# Side-chain swaps in an antibody against polyhydroxyalkanoic acid system protein

Our target was polyhydroxyalkanoic acid system protein: MAKISVERTHDLGKEAARAKADQLAQKLSDSYGLKPQWVGDTLEFKGSGVEGAVEVGEDLIRVDVKLGLLMSAMSGMIKTEIEKALDKALA

We began with this antibody Fv, numbered sequentially along each chain: VH: EVKLVESGGGLVQPGGSLRLACATSGFTESSYIDSWVRQPPGKALEWLGFIGSEAYGYTTEYSASVKGRFTISRDNSQSSLYLQMNTLRAEDSATYYCARDVYDEYQLLDYWGQGTLVTVSA VL: DIVMTQSPSSLAVSAGEKVTMNCKSSQSLLFFPLGKNLLAWYQQKPGQSPKLLIYWASTRASGVPDRFTGSGSGTDFALTISSVQAEDLAVYYCKQSLETITFGGGTKLEIK

The predicted pose of the binder on its target:
Amino acid sequence: MAKISVERTHDLGKEAARAKADQLAQKLSDSYGLKPQWVGDTLEFKGSGVEGAVEVGEDLIRVDVKLGLLMSAMSGMIKTEIEKALDKALA
Amino acid sequence: EVKLVESGGGLVQPGGSLRLACATSGFTESSYIDSWVRQPPGKALEWLGFIGSEAYGYTTEYSASVKGRFTISRDNSQSSLYLQMNTLRAEDSATYYCARDVYDEYQLLDYWGQGTLVTVSA
Amino acid sequence: DIVMTQSPSSLAVSAGEKVTMNCKSSQSLLFFPLGKNLLAWYQQKPGQSPKLLIYWASTRASGVPDRFTGSGSGTDFALTISSVQAEDLAVYYCKQSLETITFGGGTKLEIK
Repeated sequence: MAKISVERTHDLGKEAARAKADQLAQKLSDSYGLKPQWVGDTLEFKGSGVEGAVEVGEDLIRVDVKLGLLMSAMSGMIKTEIEKALDKALA
Repeated sequence: EVKLVESGGGLVQPGGSLRLACATSGFTESSYIDSWVRQPPGKALEWLGFIGSEAYGYTTEYSASVKGRFTISRDNSQSSLYLQMNTLRAEDSATYYCARDVYDEYQLLDYWGQGTLVTVSA
Repeated sequence: DIVMTQSPSSLAVSAGEKVTMNCKSSQSLLFFPLGKNLLAWYQQKPGQSPKLLIYWASTRASGVPDRFTGSGSGTDFALTISSVQAEDLAVYYCKQSLETITFGGGTKLEIK
């Protein structure tokens, strides 16, 4: 099964970065039907052939995603979309 | 030119076993997922399970309807995919297809064999 | 399990007419983070293997005539044939691949 890990540094601070992750959590629930959940500073989500975590730090955000077999064939596209989303959120 | 060819279908009694084969040729990709799909005469397509290539660790998944009775395997030295069917029932009578997804970014069953007929009858 | 429901089960039209057939899933097929609906349409002509027509709900596979159009999002999808040809006689299946693979029950298209 494919695993994806993407990191980005940022200068937002933890409070602002967590607010960005909350926007993602809302979208995951509203648009994709996933069940996001905060565990400390990590936003976890599971469903639809994907498991993931967004770890929010003071100057770093880390996204880890584990894919089921069907989704593993699209891992390159999925990583690219995660990178684009992080870059946009942290701009 | 890519090709999948099913074989091994035939007449079998209830409770019996049958092994289907799917010979693959002409493919160059190392990352792919193979499925077995069946279709009873005059009825809808039913996916049975899939197996990933070596790149995916040969991982399998099965539909609930056949889990525990059917096993998918492959033999790369023979370029072949297999479906072992045990404890066959009348409702397993169908044309059985193999299909391959050869892609790096899309989930498609692009290539299908022509099918092999299995009839389970007393 | 995702249930795929197709309607109608069959229909008959004259050549040149427009047809629309529907596919409904029991849950959204929109896949994060791609933002694509993992819904495909297959055509199966009498005596033949299925052939892929549409993937990602609306993208035509290579070689598929542009009279075939896929539409919809989330749980509600449609396949439209803008001007039916005699060779379009087939059963049409939708398929989800978000969680395993499930085909719909099919829509049989007959040409009057």

Structures and outcomes alike were computed rather than measured, with each swap's effect inferred from a predicted interface.

1. The first trial paired heavy-chain Q107K with light-chain P33L. Heavy-chain Gln107 had hydrogen-bonded to the backbone of target Leu70 and touched Met71 and Met74, while light-chain Pro33 lay against target Ile78 and Ile82. The prediction was essentially unaltered binding, so the starting design stayed. The lysine found no lasting partner, and the leucine met target Val50 and Ile78. Perhaps the hydrogen bond was dispensable, or the swaps offset each other.

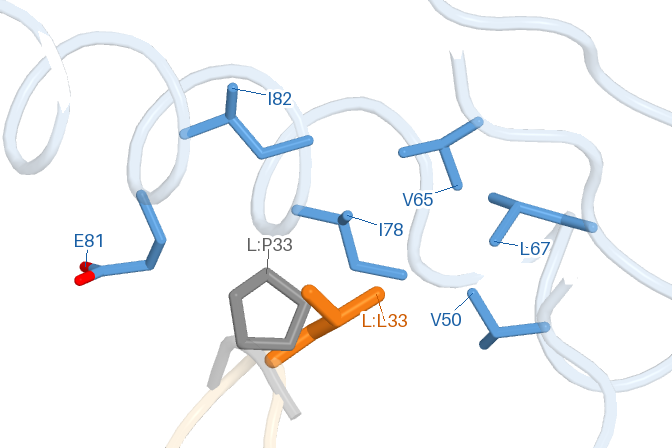
Light-chain P33L, with the old side chain gray, the new one orange, and target residues including Val50, Ile78 and Ile82 blue. The close-ups each come from a single predicted structure, whose polar contacts are dashed; some don't hold up in repeat predictions, and the text doesn't count them.

2. Next came heavy-chain I33V+T59S with light-chain F32A. Heavy-chain Ile33 had touched target Leu69 and Leu70, and heavy-chain Thr59 target Met1 and Leu69. Light-chain Phe32 had nestled among target Leu24, Leu28, Tyr32, Leu34 and Phe45. Under these swaps, predicted affinity fell sharply, and the antibody could not be placed reliably. Removing a large ring from a hydrophobic pocket was a plausible cause, although all three side chains shrank together.

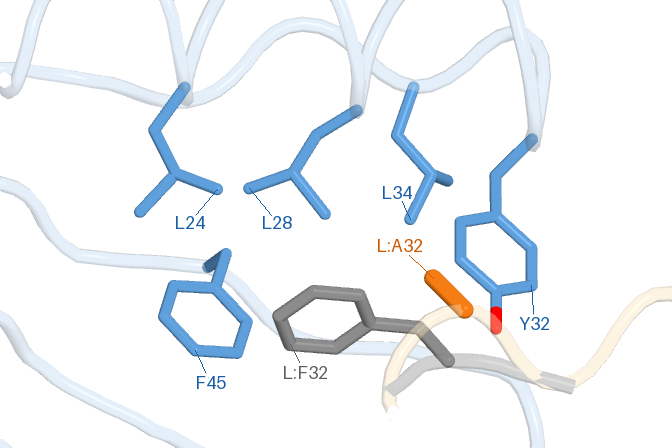
Light-chain F32A beside target Leu24, Leu28, Tyr32, Leu34 and Phe45.

3. Heavy-chain G52W was tried with light-chain P33A. The glycine had only grazed target Leu69, and the proline had rested on target Ile78 and Ile82. The pair probably impaired binding severely, by the model's account. No dependable complex emerged for us to inspect. Tryptophan may have been too bulky for the glycine's space, or alanine too small to cover the target's isoleucines.

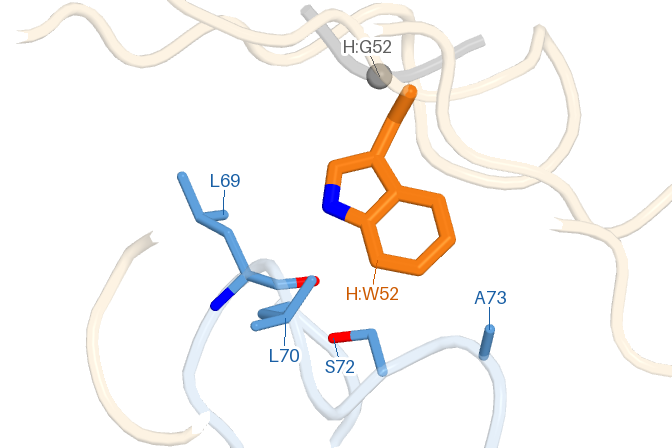
Heavy-chain G52W near target Leu69, Leu70, Ser72 and Ala73.

4. This trial combined heavy-chain Y56L+Q107D with light-chain G35D. Heavy-chain Tyr56 had leaned on target Leu69 and Ser72, heavy-chain Gln107 had its bond to target Leu70, and light-chain Gly35 had brushed target Tyr32. The model returned improved binding, making this the best design so far. Light-chain Asp35 now hydrogen-bonded to target Tyr32, whose hydroxyl is a natural partner for a carboxylate. Heavy-chain Leu56 covered target Ser72 and Ala73. Heavy-chain Asp107 hardly engaged, but heavy-chain Tyr103 gained target Met74 and Met77. Either the new bond or the rearranged packing could have helped.

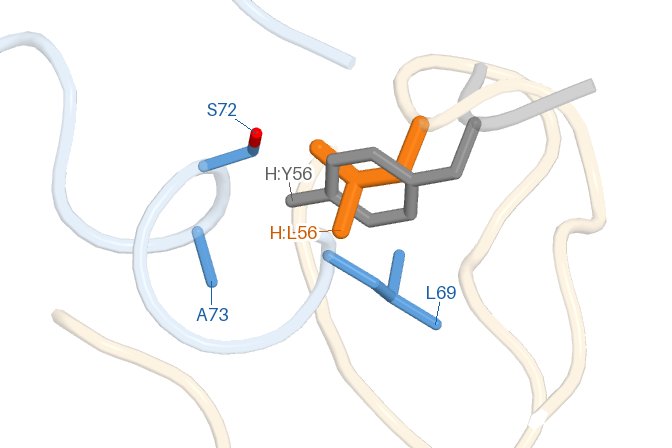
Heavy-chain Y56L with target Leu69, Ser72 and Ala73.

5. On that background came heavy-chain Y106T+D107N and light-chain F32Y. Heavy-chain Tyr106 had rested on target Met77, which heavy-chain Asp107 just reached, and light-chain Phe32 had contacted target Leu24, Leu28, Tyr32 and Phe45. Computed affinity went down, and the swaps were dropped. Neither new heavy-chain residue held a contact, heavy-chain Tyr103 lost target Met77, and light-chain Tyr32 missed target Phe45. Uncovering the methionine or bringing a hydroxyl into an oily pocket might have been responsible.

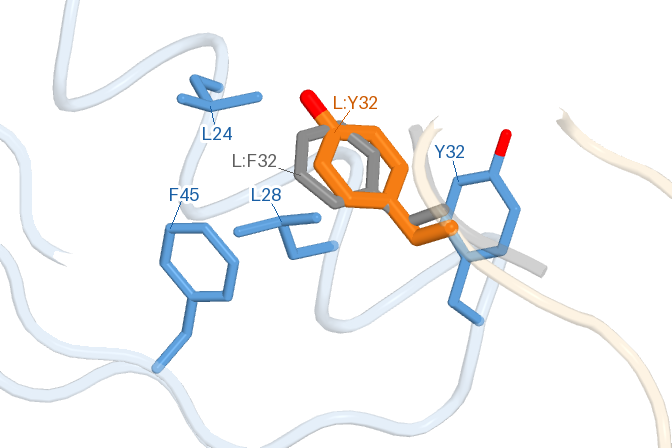
Light-chain F32Y among target Leu24, Leu28, Tyr32 and Phe45.

6. Light-chain P33L+L38M changed two positions in that chain's first binding loop. The proline had touched target Ile78 and Ile82, and the leucine target Met71. The pair probably improved binding, according to the prediction, and became part of the best design so far. Light-chain Leu33 bridged target Val50 and Ile78, and light-chain Met38 met target Met74. Nearby, light-chain Phe31 gained target Ser48, while light-chain Phe32 traded target Leu24 for Leu34 and Gly47. Replacing a rigid proline may have let the loop settle, although P33L had brought no net gain alongside a different swap in the first trial.

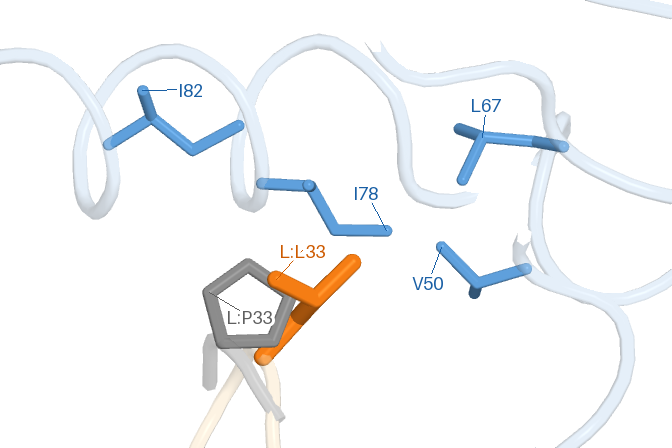
Light-chain P33L beside target Val50, Leu67, Ile78 and Ile82.

7. Heavy-chain L56Y and light-chain M38L restored two starting residues. Heavy-chain Leu56 had by now been covering target Leu69, Ser72 and Ala73, and light-chain Met38 target Met74. The calculation indicated impaired binding. The tyrosine missed target Ala73, and heavy-chain Ile33 lost target Leu70, though light-chain Leu38 touched both target Met71 and Met74. At least one of the two earlier swaps had apparently been useful, and both stayed.

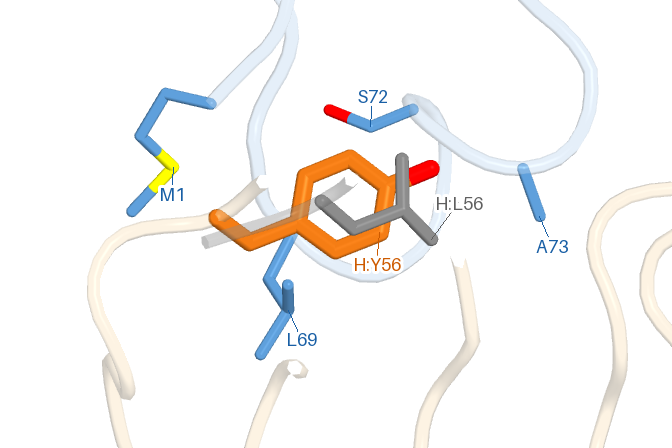
Heavy-chain L56Y with target Met1, Leu69, Ser72 and Ala73.

8. Heavy-chain Y106S came with light-chain D35N. The tyrosine had only skimmed target Met77 in this design, and the aspartate had hydrogen-bonded to target Tyr32. Expected affinity held roughly steady, and neither swap was kept. The serine likewise skimmed target Met77, and the asparagine preserved the bond. That suggested the negative charge was not essential here.

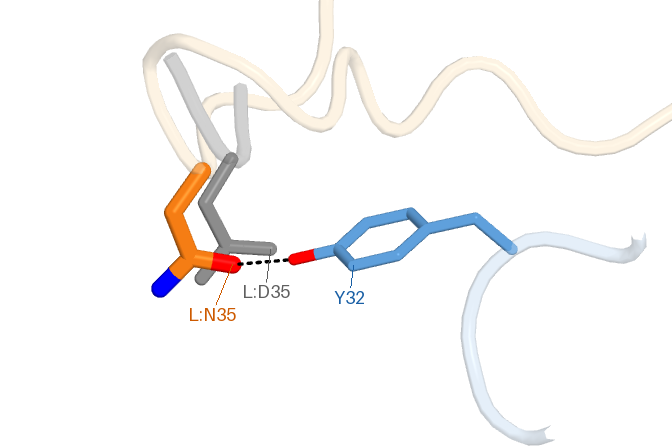
Light-chain D35N facing target Tyr32.

9. We then came to light-chain F31K+L98F. The phenylalanine had sat among target Ser48, Val50, Met71 and Ile78, and the leucine against target Ser48. These swaps probably weakened binding greatly, as modelled, and left the antibody's position uncertain. Burying a charged lysine among hydrophobic residues would be costly, but the added bulk at light-chain position 98 could also have contributed.

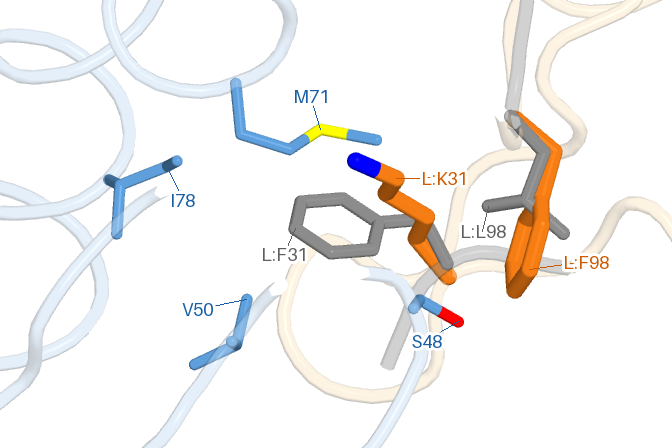
Light-chain F31K+L98F laid onto the earlier design's pose, with target Ser48, Val50, Met71 and Ile78.

10. Heavy-chain D104W was paired with light-chain F31I. The aspartate had made only glancing contact with target Met77, while the phenylalanine had occupied its site between target Ser48, Val50, Met71 and Ile78. The prediction was much poorer binding. The antibody shifted, with heavy-chain Trp104 taking target Ser72 and Ala73 from heavy-chain Leu56. Light-chain Ile31 touched only target Met71 and Met74. The tryptophan may have pushed the antibody aside, or a branched side chain may have been a poor substitute for a flat ring.

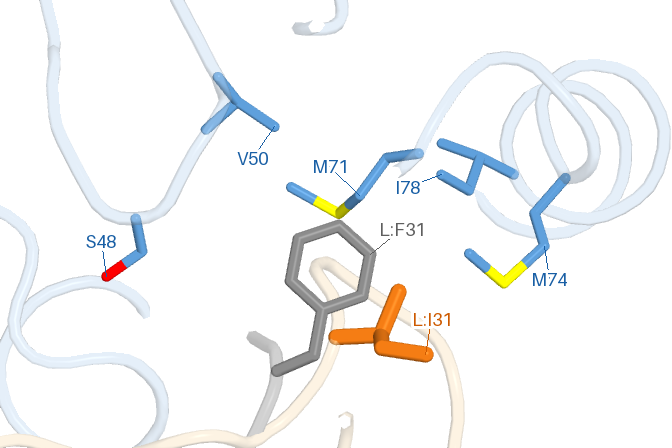
Light-chain F31I among target Ser48, Val50, Met71, Met74 and Ile78.

11. Heavy-chain G52A accompanied light-chain L98F. The glycine had lain at the edge of target Leu69, and the leucine against target Ser48. Under this pair, modelled affinity dropped steeply. The alanine still just reached target Leu69, and the new ring added target Met71. However, heavy-chain Leu56 lost target Leu69, and light-chain Phe31 and Phe32 lost target Ser48 and Gly47, respectively. Extra bulk at either site may have unseated its neighbors.

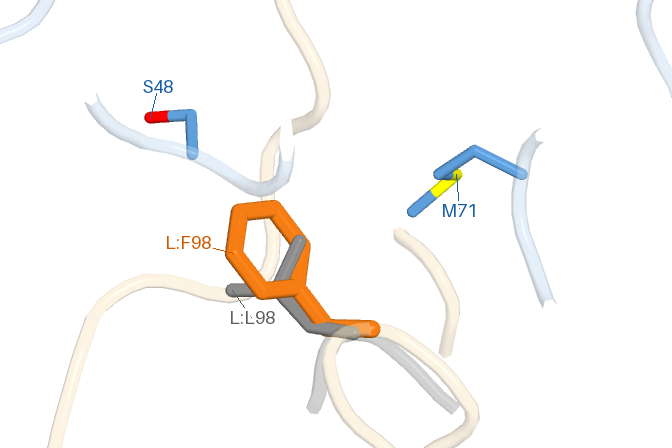
Light-chain L98F beside target Ser48 and Met71.

12. Heavy-chain I33L and light-chain L30I changed branching without changing size. The isoleucine had touched target Leu70 and Ala73, and the leucine target Tyr32. The model reported improved binding, and this became the best design so far. Heavy-chain Leu33 now lay across target Leu69 and Leu70, while light-chain Ile30 kept target Tyr32. Heavy-chain Glu61, in the framework, also reached target Leu69, and light-chain Leu34 reached target Glu81. A closer fit around the target's two leucines seemed a reasonable explanation, though neither swap was tested alone.

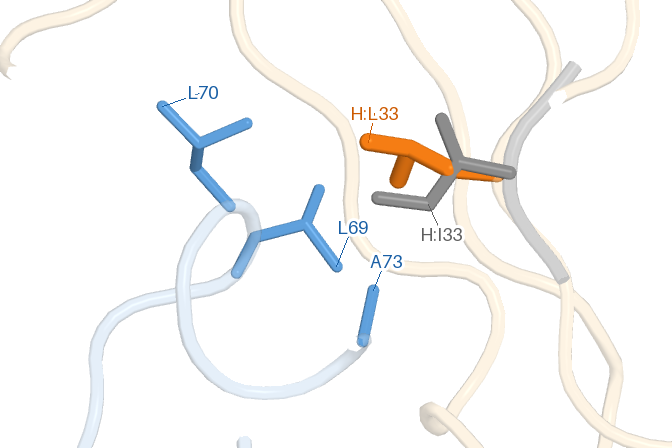
Heavy-chain I33L with target Leu69, Leu70 and Ala73.

13. Next were heavy-chain S31I and light-chain T100G. The serine had lacked a consistent partner, and the threonine had scarcely reached target Leu70. Predicted affinity stayed about level, so the swaps were set aside. The isoleucine picked up target Ala73, and the glycine remained marginal. An extra contact at the rim apparently added little.

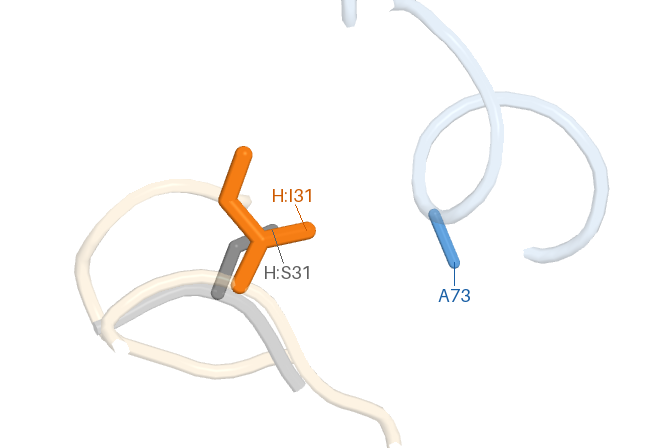
Heavy-chain S31I near target Ala73.

14. Heavy-chain D101S joined light-chain I30L+E99N. The aspartate had made no regular contact, the isoleucine had touched target Tyr32, and the glutamate had grazed target Ser48. The combination probably made little difference to computed binding and was not carried forward. Light-chain Leu30 kept target Tyr32, and light-chain Asn99 brushed target Leu70. Heavy-chain Asp104 gained a backbone-to-backbone hydrogen bond with target Ala73, while heavy-chain Glu61 and Tyr103 lost target Leu69 and Met74, respectively. Gains and losses may have canceled.

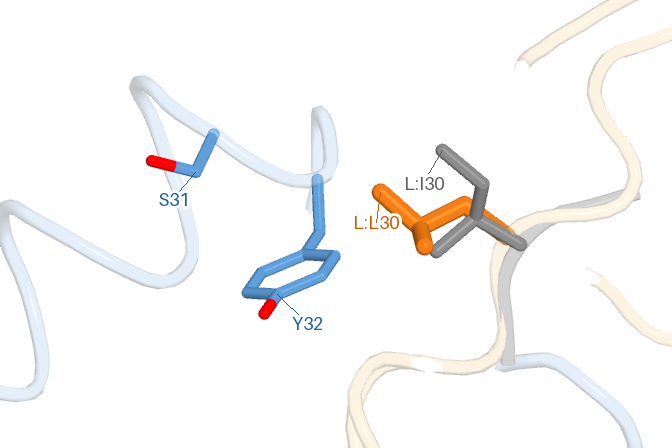
Light-chain I30L beside target Ser31 and Tyr32.

15. Heavy-chain F50L was combined with light-chain F31H+D35N. Heavy-chain Phe50 had covered target Leu69 and Leu70, light-chain Phe31 had touched target Ser48, Val50, Met71 and Ile78, and light-chain Asp35 had bonded to target Tyr32. The predicted result was weaker binding. The leucine retained only target Leu69, and the asparagine lost the bond. The histidine hydrogen-bonded to the backbone of target Ser48 and kept Met71, but gave up Val50 and Ile78. The new polar contact seemingly could not repay those losses.

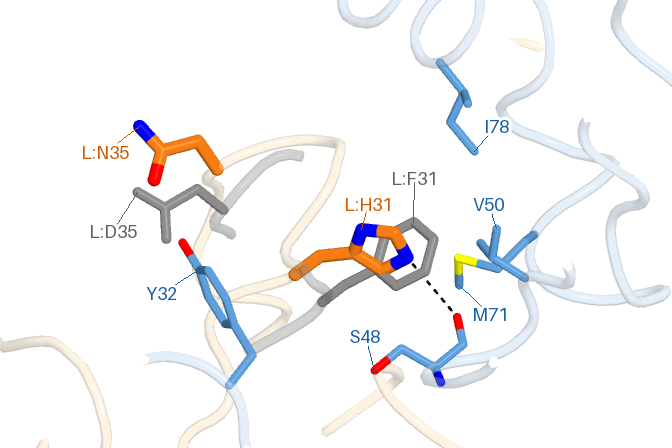
Light-chain F31H+D35N with target Tyr32, Ser48, Val50, Met71 and Ile78.

16. Light-chain F31L+F32L replaced two adjacent rings. The first had contacted target Ser48, Val50, Met71 and Ile78, and the second target Leu28, Tyr32, Leu34, Phe45, Gly47 and Val50. Under these swaps, expected affinity went far down. Light-chain Leu31 kept only target Met71, and light-chain Leu32 lost target Gly47 and Val50. Hydrophobic character alone appeared insufficient without the reach and shape of one or both rings.

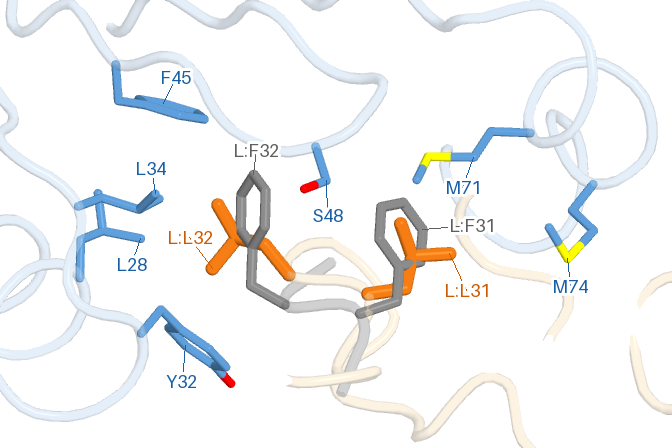
Light-chain F31L+F32L among target Leu28, Tyr32, Leu34, Phe45, Ser48, Met71 and Met74.

The overall best design came from trial 12. It carried heavy-chain I33L+Y56L+Q107D and light-chain L30I+P33L+G35D+L38M, had a confidently modelled interface, and was predicted to bind far better than the start.

Its sequence was: VH: EVKLVESGGGLVQPGGSLRLACATSGFTESSYLDSWVRQPPGKALEWLGFIGSEALGYTTEYSASVKGRFTISRDNSQSSLYLQMNTLRAEDSATYYCARDVYDEYDLLDYWGQGTLVTVSA VL: DIVMTQSPSSLAVSAGEKVTMNCKSSQSLIFFLLDKNMLAWYQQKPGQSPKLLIYWASTRASGVPDRFTGSGSGTDFALTISSVQAEDLAVYYCKQSLETITFGGGTKLEIK

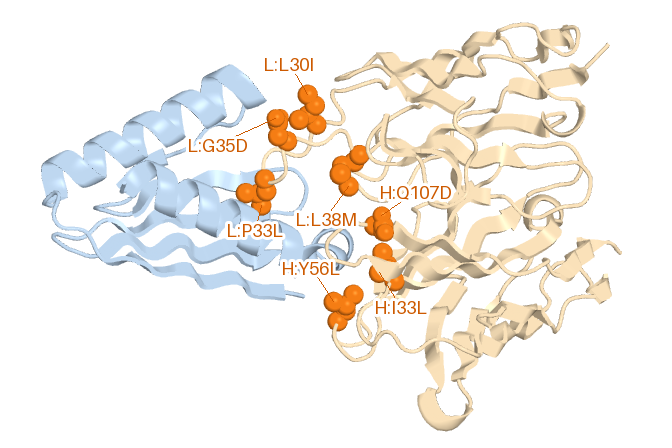
The whole final complex, with the target pale blue, the binder pale orange, and side chains that differ from the start as orange spheres.

So what did this target want? The predictions favored a hydrophobic light-chain loop led by Phe31, against target Val50, Met71 and Ile78, and Phe32, in the pocket around target Leu28, Tyr32 and Phe45. Every trial replacing either ring fared worse, although none changed one alone. Light-chain Leu33, Leu34 and Met38 extended that surface over target Val50, Met74, Met77 and Ile78. Target Tyr32 suited a hydrogen-bonding partner at light-chain position 35, with isoleucine or leucine beside it at position 30.

On the heavy-chain side, the predictions favored Leu33, Phe50 and Leu56 around the target stretch from Leu69 to Ala73, with heavy-chain Tyr103 over target Met74 and Met77. The original hydrogen bond from heavy-chain Gln107 was not needed.

They argued against smaller, polar or charged replacements for the two light-chain rings and, less conclusively, against extra bulk at heavy-chain Gly52, heavy-chain Asp104 or light-chain Leu98. Above all, they favored closely fitted hydrophobic side chains, with both phenylalanines of the light-chain loop left in place.